User: The target is an SRPBCC family protein from Actinomycetes, possibly just one domain: MAVTRRVMRGVTPEAVFDVLRDGRTYADWVVGTRAIRVVEAGWPEPGTALHYTIGYGLLRKDDETRATAYEPGRRLEMEAKAWPAGSARIELRAEPVQDGTLVSIEEHPVRGFGALVHNPVLDLSIKIRNLETLRRLERQALRRA
The starting design is a 63-residue minibinder: DFLYEFAFELAKSGGSPEEQFLRSLRPFSPMLKDYSEETLEEVAEEADEEDAEILRQMRALAQ

In silico complex, binder last:
Amino acid sequence: MAVTRRVMRGVTPEAVFDVLRDGRTYADWVVGTRAIRVVEAGWPEPGTALHYTIGYGLLRKDDETRATAYEPGRRLEMEAKAWPAGSARIELRAEPVQDGTLVSIEEHPVRGFGALVHNPVLDLSIKIRNLETLRRLERQALRRA
Amino acid sequence: DFLYEFAFELAKSGGSPEEQFLRSLRPFSPMLKDYSEETLEEVAEEADEEDAEILRQMRALAQ
Repeated sequence: MAVTRRVMRGVTPEAVFDVLRDGRTYADWVVGTRAIRVVEAGWPEPGTALHYTIGYGLLRKDDETRATAYEPGRRLEMEAKAWPAGSARIELRAEPVQDGTLVSIEEHPVRGFGALVHNPVLDLSIKIRNLETLRRLERQALRRA
Repeated sequence: DFLYEFAFELAKSGGSPEEQFLRSLRPFSPMLKDYSEETLEEVAEEADEEDAEILRQMRALAQ
């Protein structure tokens, strides 16, 4: 389980969620997502999915994430498959603060990742990746402000 | 998640803690080239001693 937070100055929760509602932007701000193959109609209403290609260097994999809860301007919860062992639950939250928006990513690895939770290289790698992802999300939100 | 899939495959390989640590560095260190220096600086500022050493080794391998 990992939680990463960033205060996005000059950004409203609505601007953040304008980006989140546009499923095609995820290749631009989610680190590791190389292409969006399909945005299901109604994304991110619960039950709709993004189909995407993840990759690093020459490694490529097609996958999907499905919205499981959506509170516009407040939170988006998704379930991403982690075949063959299970799934991860990812939650994005936005909370207004004095001069911006506090945005957080919380990830809950599902059963099958228990032994991996204590790999310190992985834990740091997830933290770095999520900090960069939030920095990119901020840039996207600022473009829409 | 891509990172969790790498970690799952690394864990299946087994080996000593040092061997698992070194195998973990290989897939994750190159990713640092795609990140902004501001992100890496933020991580370094908040790092405890263990994380700081991991980050140093990751950066060294990414060169």
Where does it sit?

Expert: It lies along the target's helical stretch from Pro120 to Arg136 and reaches the strands carrying Ile54, Tyr56 and Lys61. All structures and binding effects here are model predictions, so experiments might show something different.

User: Tell me whether mutating the binder's phenylalanine 21 to methionine, serine 36 to threonine, glutamate 38 to methionine and glutamate 42 to tyrosine affects binding.

Expert: It seems to: predicted binding weakens greatly, and no reliable pose emerges. Originally, Phe21 touches target Val121, Ser36 and Glu38 hydrogen-bond to target Glu132 and Arg135 respectively, and Glu42 forms salt bridges with target Arg6 and Arg135. No single mutation can be blamed.

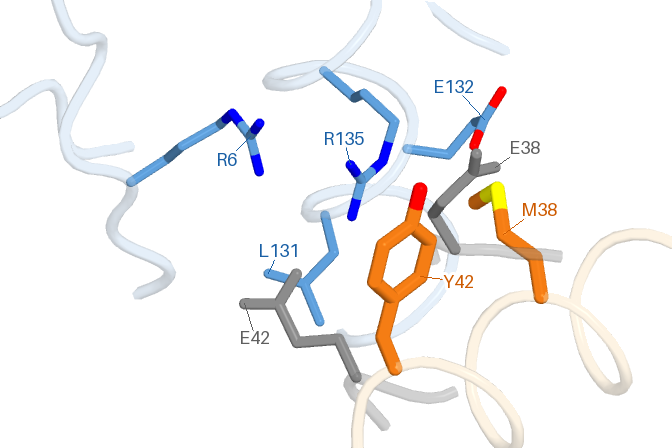
Glutamate 42 to tyrosine and glutamate 38 to methionine, overlaid on the earlier pose, with old side chains gray, new ones orange and target Arg6, Leu131, Glu132 and Arg135 blue. The close-ups each come from a single predicted structure, whose polar contacts are dashed; some don't hold up in repeat predictions, and the text doesn't count them.

User: Is the threonine 39 to arginine variant a stronger binder?

Expert: No, it's predicted to be far weaker, with no dependable placement. Thr39, in the binder's third helix, rests against target Leu131 and hydrogen-bonds to Glu132 and Arg135. Arginine may disrupt that network and repel Arg135.

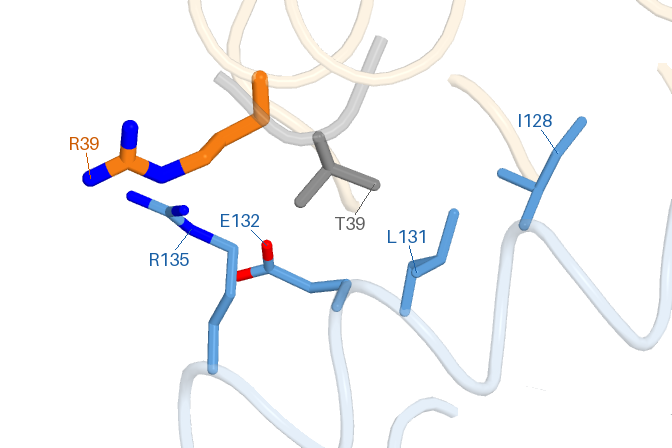
Threonine 39 to arginine, with target Leu131, Glu132 and Arg135.

User: Statement: phenylalanine 8 to glutamine, phenylalanine 21 to methionine, tyrosine 35 to tryptophan and valine 43 to glycine together would impair recognition. True?

Expert: True, predicted recognition is severely impaired, and the pose is uncertain. The original side chains all cover hydrophobic target surface: Phe8 at Ala85 and Leu116, Phe21 at Val121, and Tyr35 and Val43 at Ile128. Their effects can't be separated.

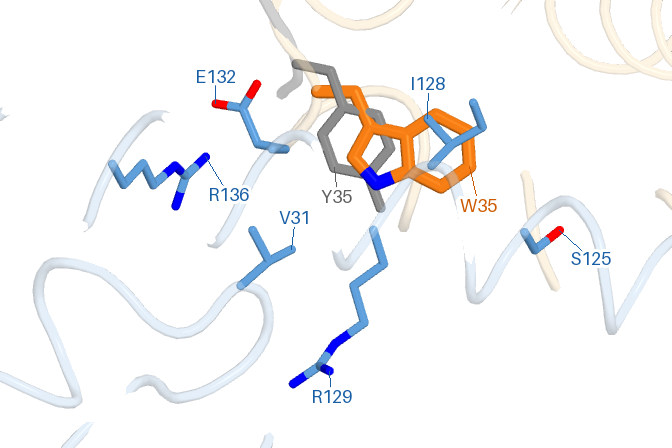
Tyrosine 35 to tryptophan, with target Val31, Ile128, Arg129 and Glu132.

User: What consequence do phenylalanine 2 to leucine, phenylalanine 21 to leucine, threonine 39 to tyrosine and aspartate 51 to glycine have?

Expert: Predicted binding becomes weaker, and the binder shifts. Leu2 loses phenylalanine's hold on target Ile54, Gly55 and Tyr56, while Gly51 only grazes target Leu124. Leu21 still meets target Val121, and Tyr39 trades its hydrogen bonds to target Glu132 and Arg135 for one to the Arg5 backbone.

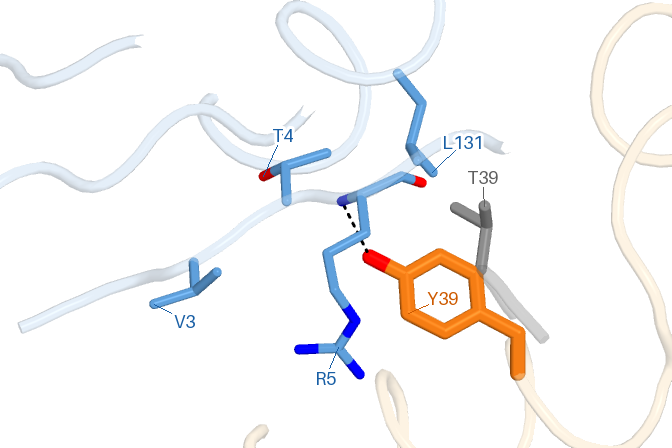
Threonine 39 to tyrosine, with the old binder overlaid on the new pose, near target Arg5 and Leu131.

User: Tell me whether phenylalanine 2 to leucine, phenylalanine 28 to tryptophan, proline 30 to tryptophan and isoleucine 54 to leucine affect binding.

Expert: They seem to: predicted binding weakens. Trp28 keeps the same partners, but Leu2 and Trp30 both leave target Tyr56, and the binder's Leu54 loses target Leu124. Reduced hydrophobic coverage may be the cost.

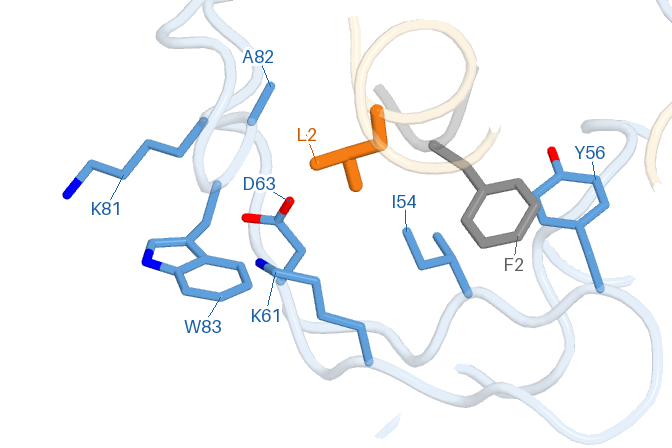
Phenylalanine 2 to leucine, with target Ile54, Tyr56 and Lys61.

User: Is the aspartate 1 to lysine variant a stronger binder?

Expert: No, it's predicted to be weaker. Asp1, at the binder's tip, forms a salt bridge with target Arg129. Lysine reaches target Tyr52 and Ala80 but puts a positive charge beside that arginine, which probably hurts.

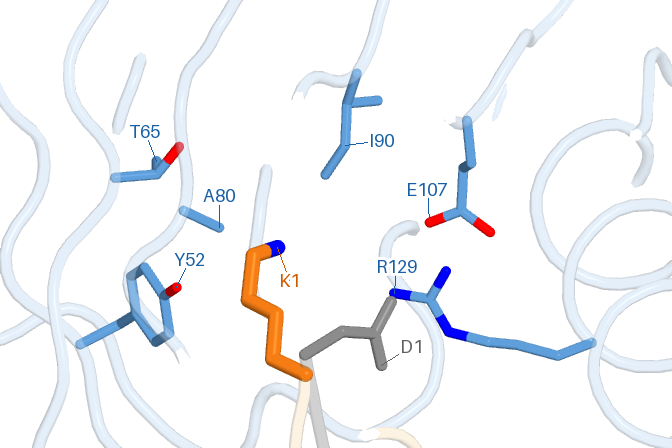
Aspartate 1 to lysine, with target Tyr52, Ala80 and Arg129.

User: Statement: serine 36 to asparagine would impair recognition. True?

Expert: Not true; predicted recognition stays about steady. This loop residue keeps its backbone hydrogen bond to target Glu132 and swaps the side-chain bond for contact with Arg135. The backbone may matter more here. The starting design remains the best so far.

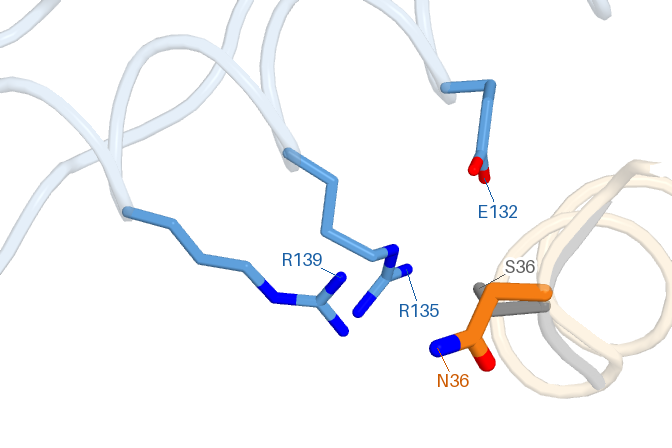
Serine 36 to asparagine, with target Glu132 and Arg135.

User: What consequence does phenylalanine 2 to serine have?

Expert: Predicted binding becomes weaker. Serine still touches target Ile54 but loses Gly55 and Tyr56. Together with the leucine variants, this suggests the strand needs a broad aromatic ring against it.

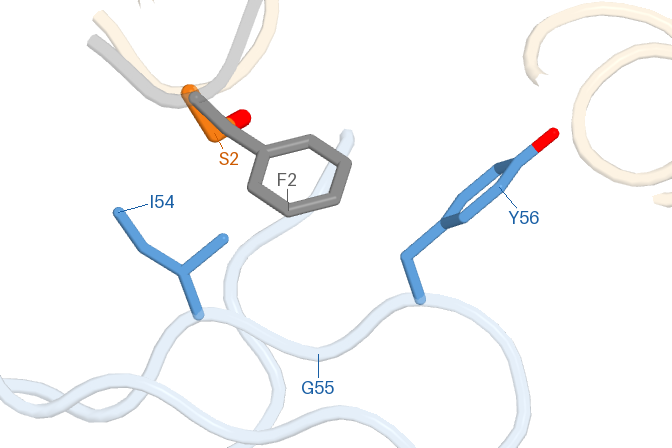
Phenylalanine 2 to serine, with target Ile54, Gly55 and Tyr56.

User: Tell me whether serine 24 to asparagine affects binding.

Expert: It seems to: predicted binding improves, making this the best design so far. Both residues, in the binder's second helix, hydrogen-bond to target Asn119 and touch Val121. The longer amide may fit better, though these unchanged partners don't explain the gain. Elsewhere, binder Phe2 picks up target Lys61, and Tyr4 picks up target Ala82.

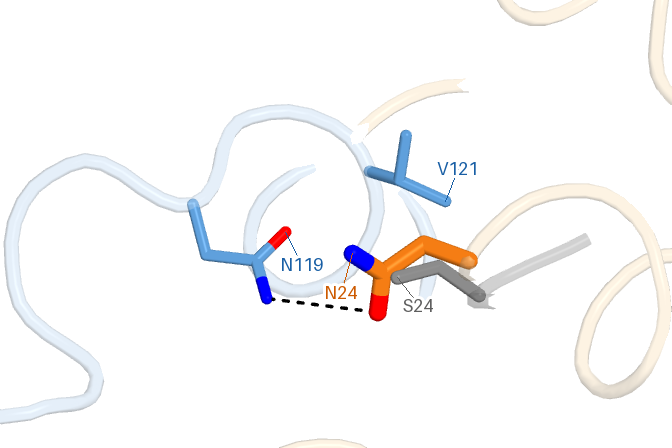
Serine 24 to asparagine, with target Asn119 and Val121.

User: Is the aspartate 1 to serine variant, on that background, a stronger binder?

Expert: Yes, it's predicted to be stronger, and Ser1 is carried forward with Asn24. A hydrogen bond replaces the salt bridge to target Arg129, so a negative charge is evidently dispensable. A small neutral residue may suit a spot near both Arg129 and the target's Glu107.

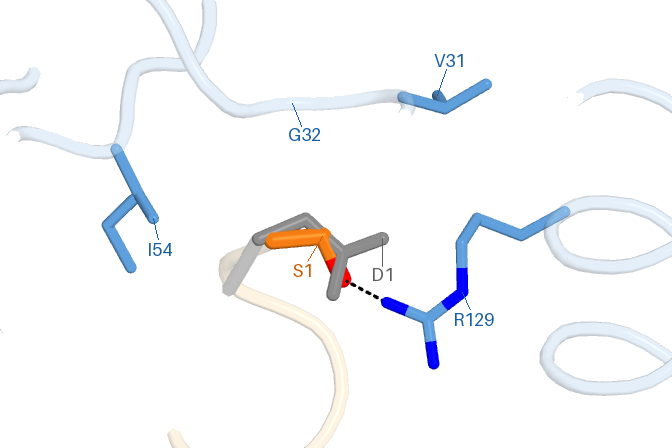
Aspartate 1 to serine, with target Arg129.

User: Statement: phenylalanine 6 to methionine, phenylalanine 8 to tyrosine, glutamate 42 to arginine and valine 43 to alanine together would impair recognition. True?

Expert: Not true; predicted recognition improves, and all four join the best design so far. Met6 keeps target Tyr56 but loses Leu59, Tyr8 adds target Pro84 to Ala85, and Ala43 still meets target Ile128. Arg42 gives up the salt bridges and hydrogen-bonds to the target's Arg5 backbone, despite the like charge of nearby Arg6. Ser1 also loses its hydrogen bond. Which mutation helps is unresolved.

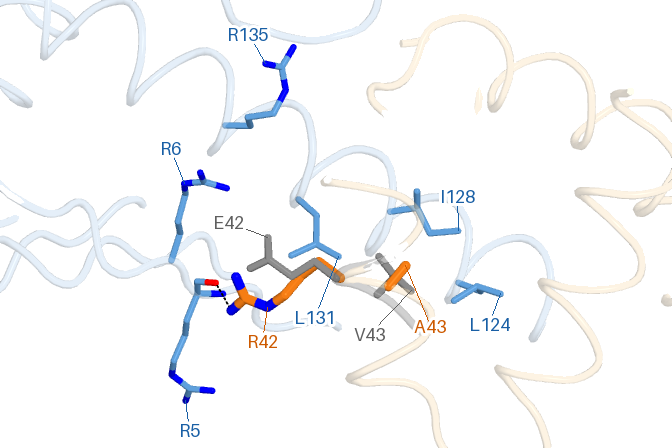
Glutamate 42 to arginine and valine 43 to alanine, with target Arg5, Arg6, Ile128 and Leu131.

User: What consequence does leucine 25 to glutamine have?

Expert: Predicted binding becomes much weaker. Leu25, in the second helix, sits against target Val121, which glutamine hardly reaches. A polar amide probably suits this greasy spot poorly.

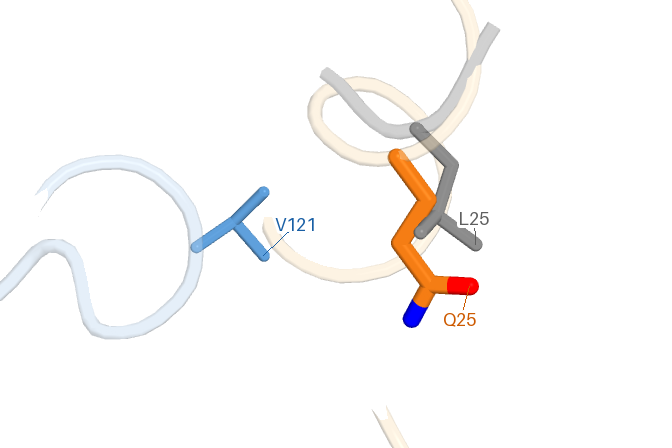
Leucine 25 to glutamine, with target Val121.

User: Tell me whether leucine 25 to isoleucine affects binding.

Expert: It seems to: predicted binding weakens sharply. Isoleucine still touches target Val121, but binder Phe2 loses target Gly55, Arg60 and Lys61. Hydrophobicity alone appears insufficient, and branching close to the backbone may disturb how the helices settle.

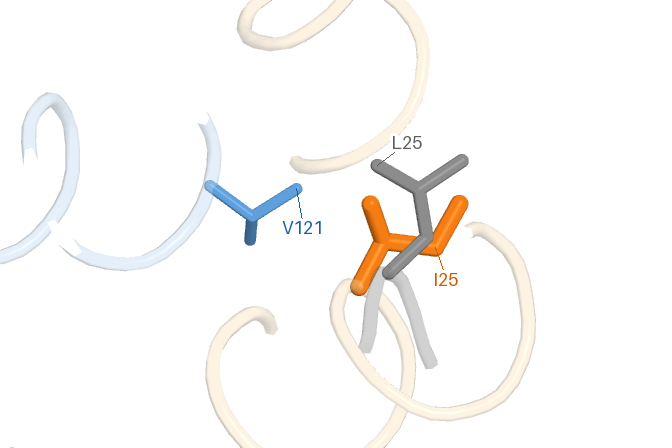
Leucine 25 to isoleucine, with target Val121.

User: Is the phenylalanine 28 to tryptophan variant a stronger binder?

Expert: No, it's predicted to be far weaker. Both rings contact target Val121 and Leu122, yet binder Phe2 loses the same strand contacts. The larger ring may nudge the first helix out of place.

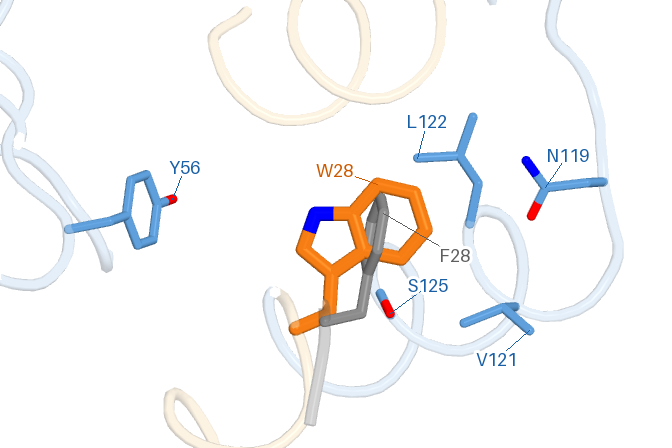
Phenylalanine 28 to tryptophan, with target Val121 and Leu122.

User: Statement: leucine 3 to phenylalanine, tyrosine 8 to methionine, tyrosine 35 to phenylalanine and aspartate 51 to glutamate together would impair recognition. True?

Expert: True, predicted recognition is greatly impaired. Phe3 exchanges target Arg129 for Leu122, and Met8 leaves target Pro84 and Ala85 for Leu116. Phe35 and Glu51 keep their partners, while Phe2 again loses part of its strand contact. No one mutation is isolated.

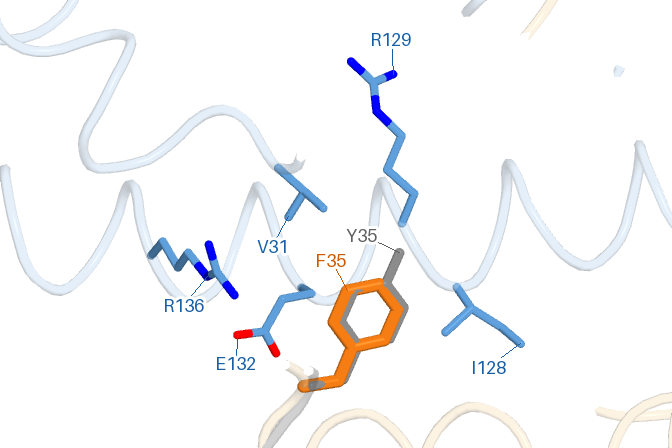
Tyrosine 35 to phenylalanine, with target Val31, Ile128, Arg129 and Glu132.

User: What consequence does alanine 7 to leucine have?

Expert: Predicted binding becomes much weaker. Leucine touches target Leu122 as alanine does, but binder Phe2 loses target Gly55 and Arg60, and binder Leu3 loses target Ser125. The extra bulk probably wedges the first helix away.

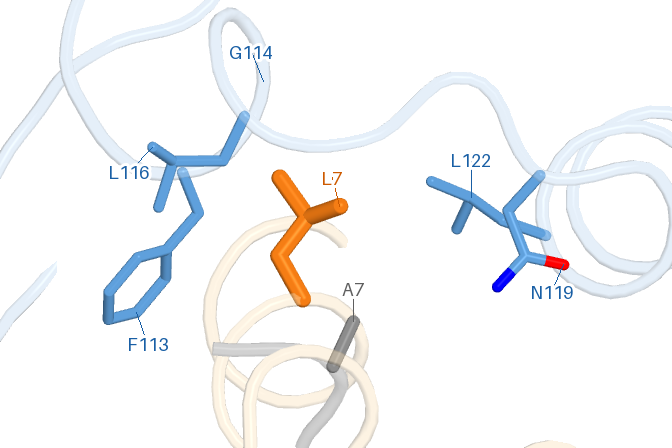
Alanine 7 to leucine, with target Leu116 and Leu122.

User: Which design is best overall?

Expert: The one carrying Ser1, Met6, Tyr8, Asn24, Arg42 and Ala43. It is predicted to bind far better than the start, with a confidently modelled interface: SFLYEMAYELAKSGGSPEEQFLRNLRPFSPMLKDYSEETLERAAEEADEEDAEILRQMRALAQ

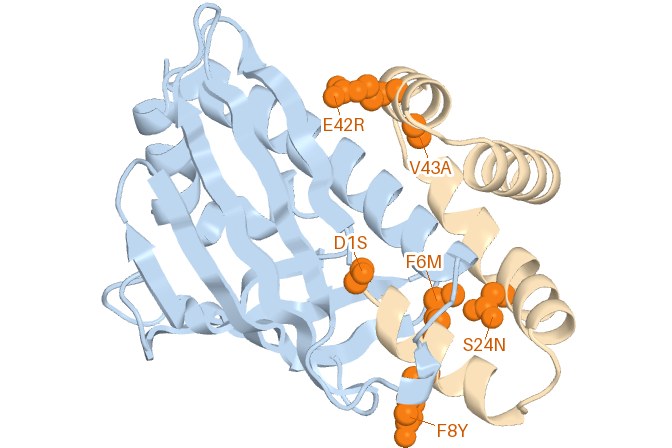
The final complex, with the target pale blue, the binder pale orange and side chains that differ from the start as orange spheres.

User: What does this target want from a binder?

Expert: The predictions favor closely fitted hydrophobic side chains along the target's helical stretch: Ala7, Leu25 and Phe28 against its Val121 and Leu122, with Leu3 and Tyr35 covering the surface from its Ser125 to Arg129. They also favor aromatic Phe2 spread across the target's Ile54 to Lys61 region.

Around that core, they favor neutral polar residues: serine at position 1, Asn24 by target Asn119, and Thr39 by target Glu132. Position 36 accepts serine or asparagine, while Met6, Tyr8, Arg42 and Ala43 are supported only as a group.

They disfavor lysine at 1, arginine at 39, a small residue at 2, extra bulk at 7 or 28, and glutamine or isoleucine at 25. Even a mutation that keeps its own contacts can be predicted to weaken binding, apparently by loosening the fit elsewhere.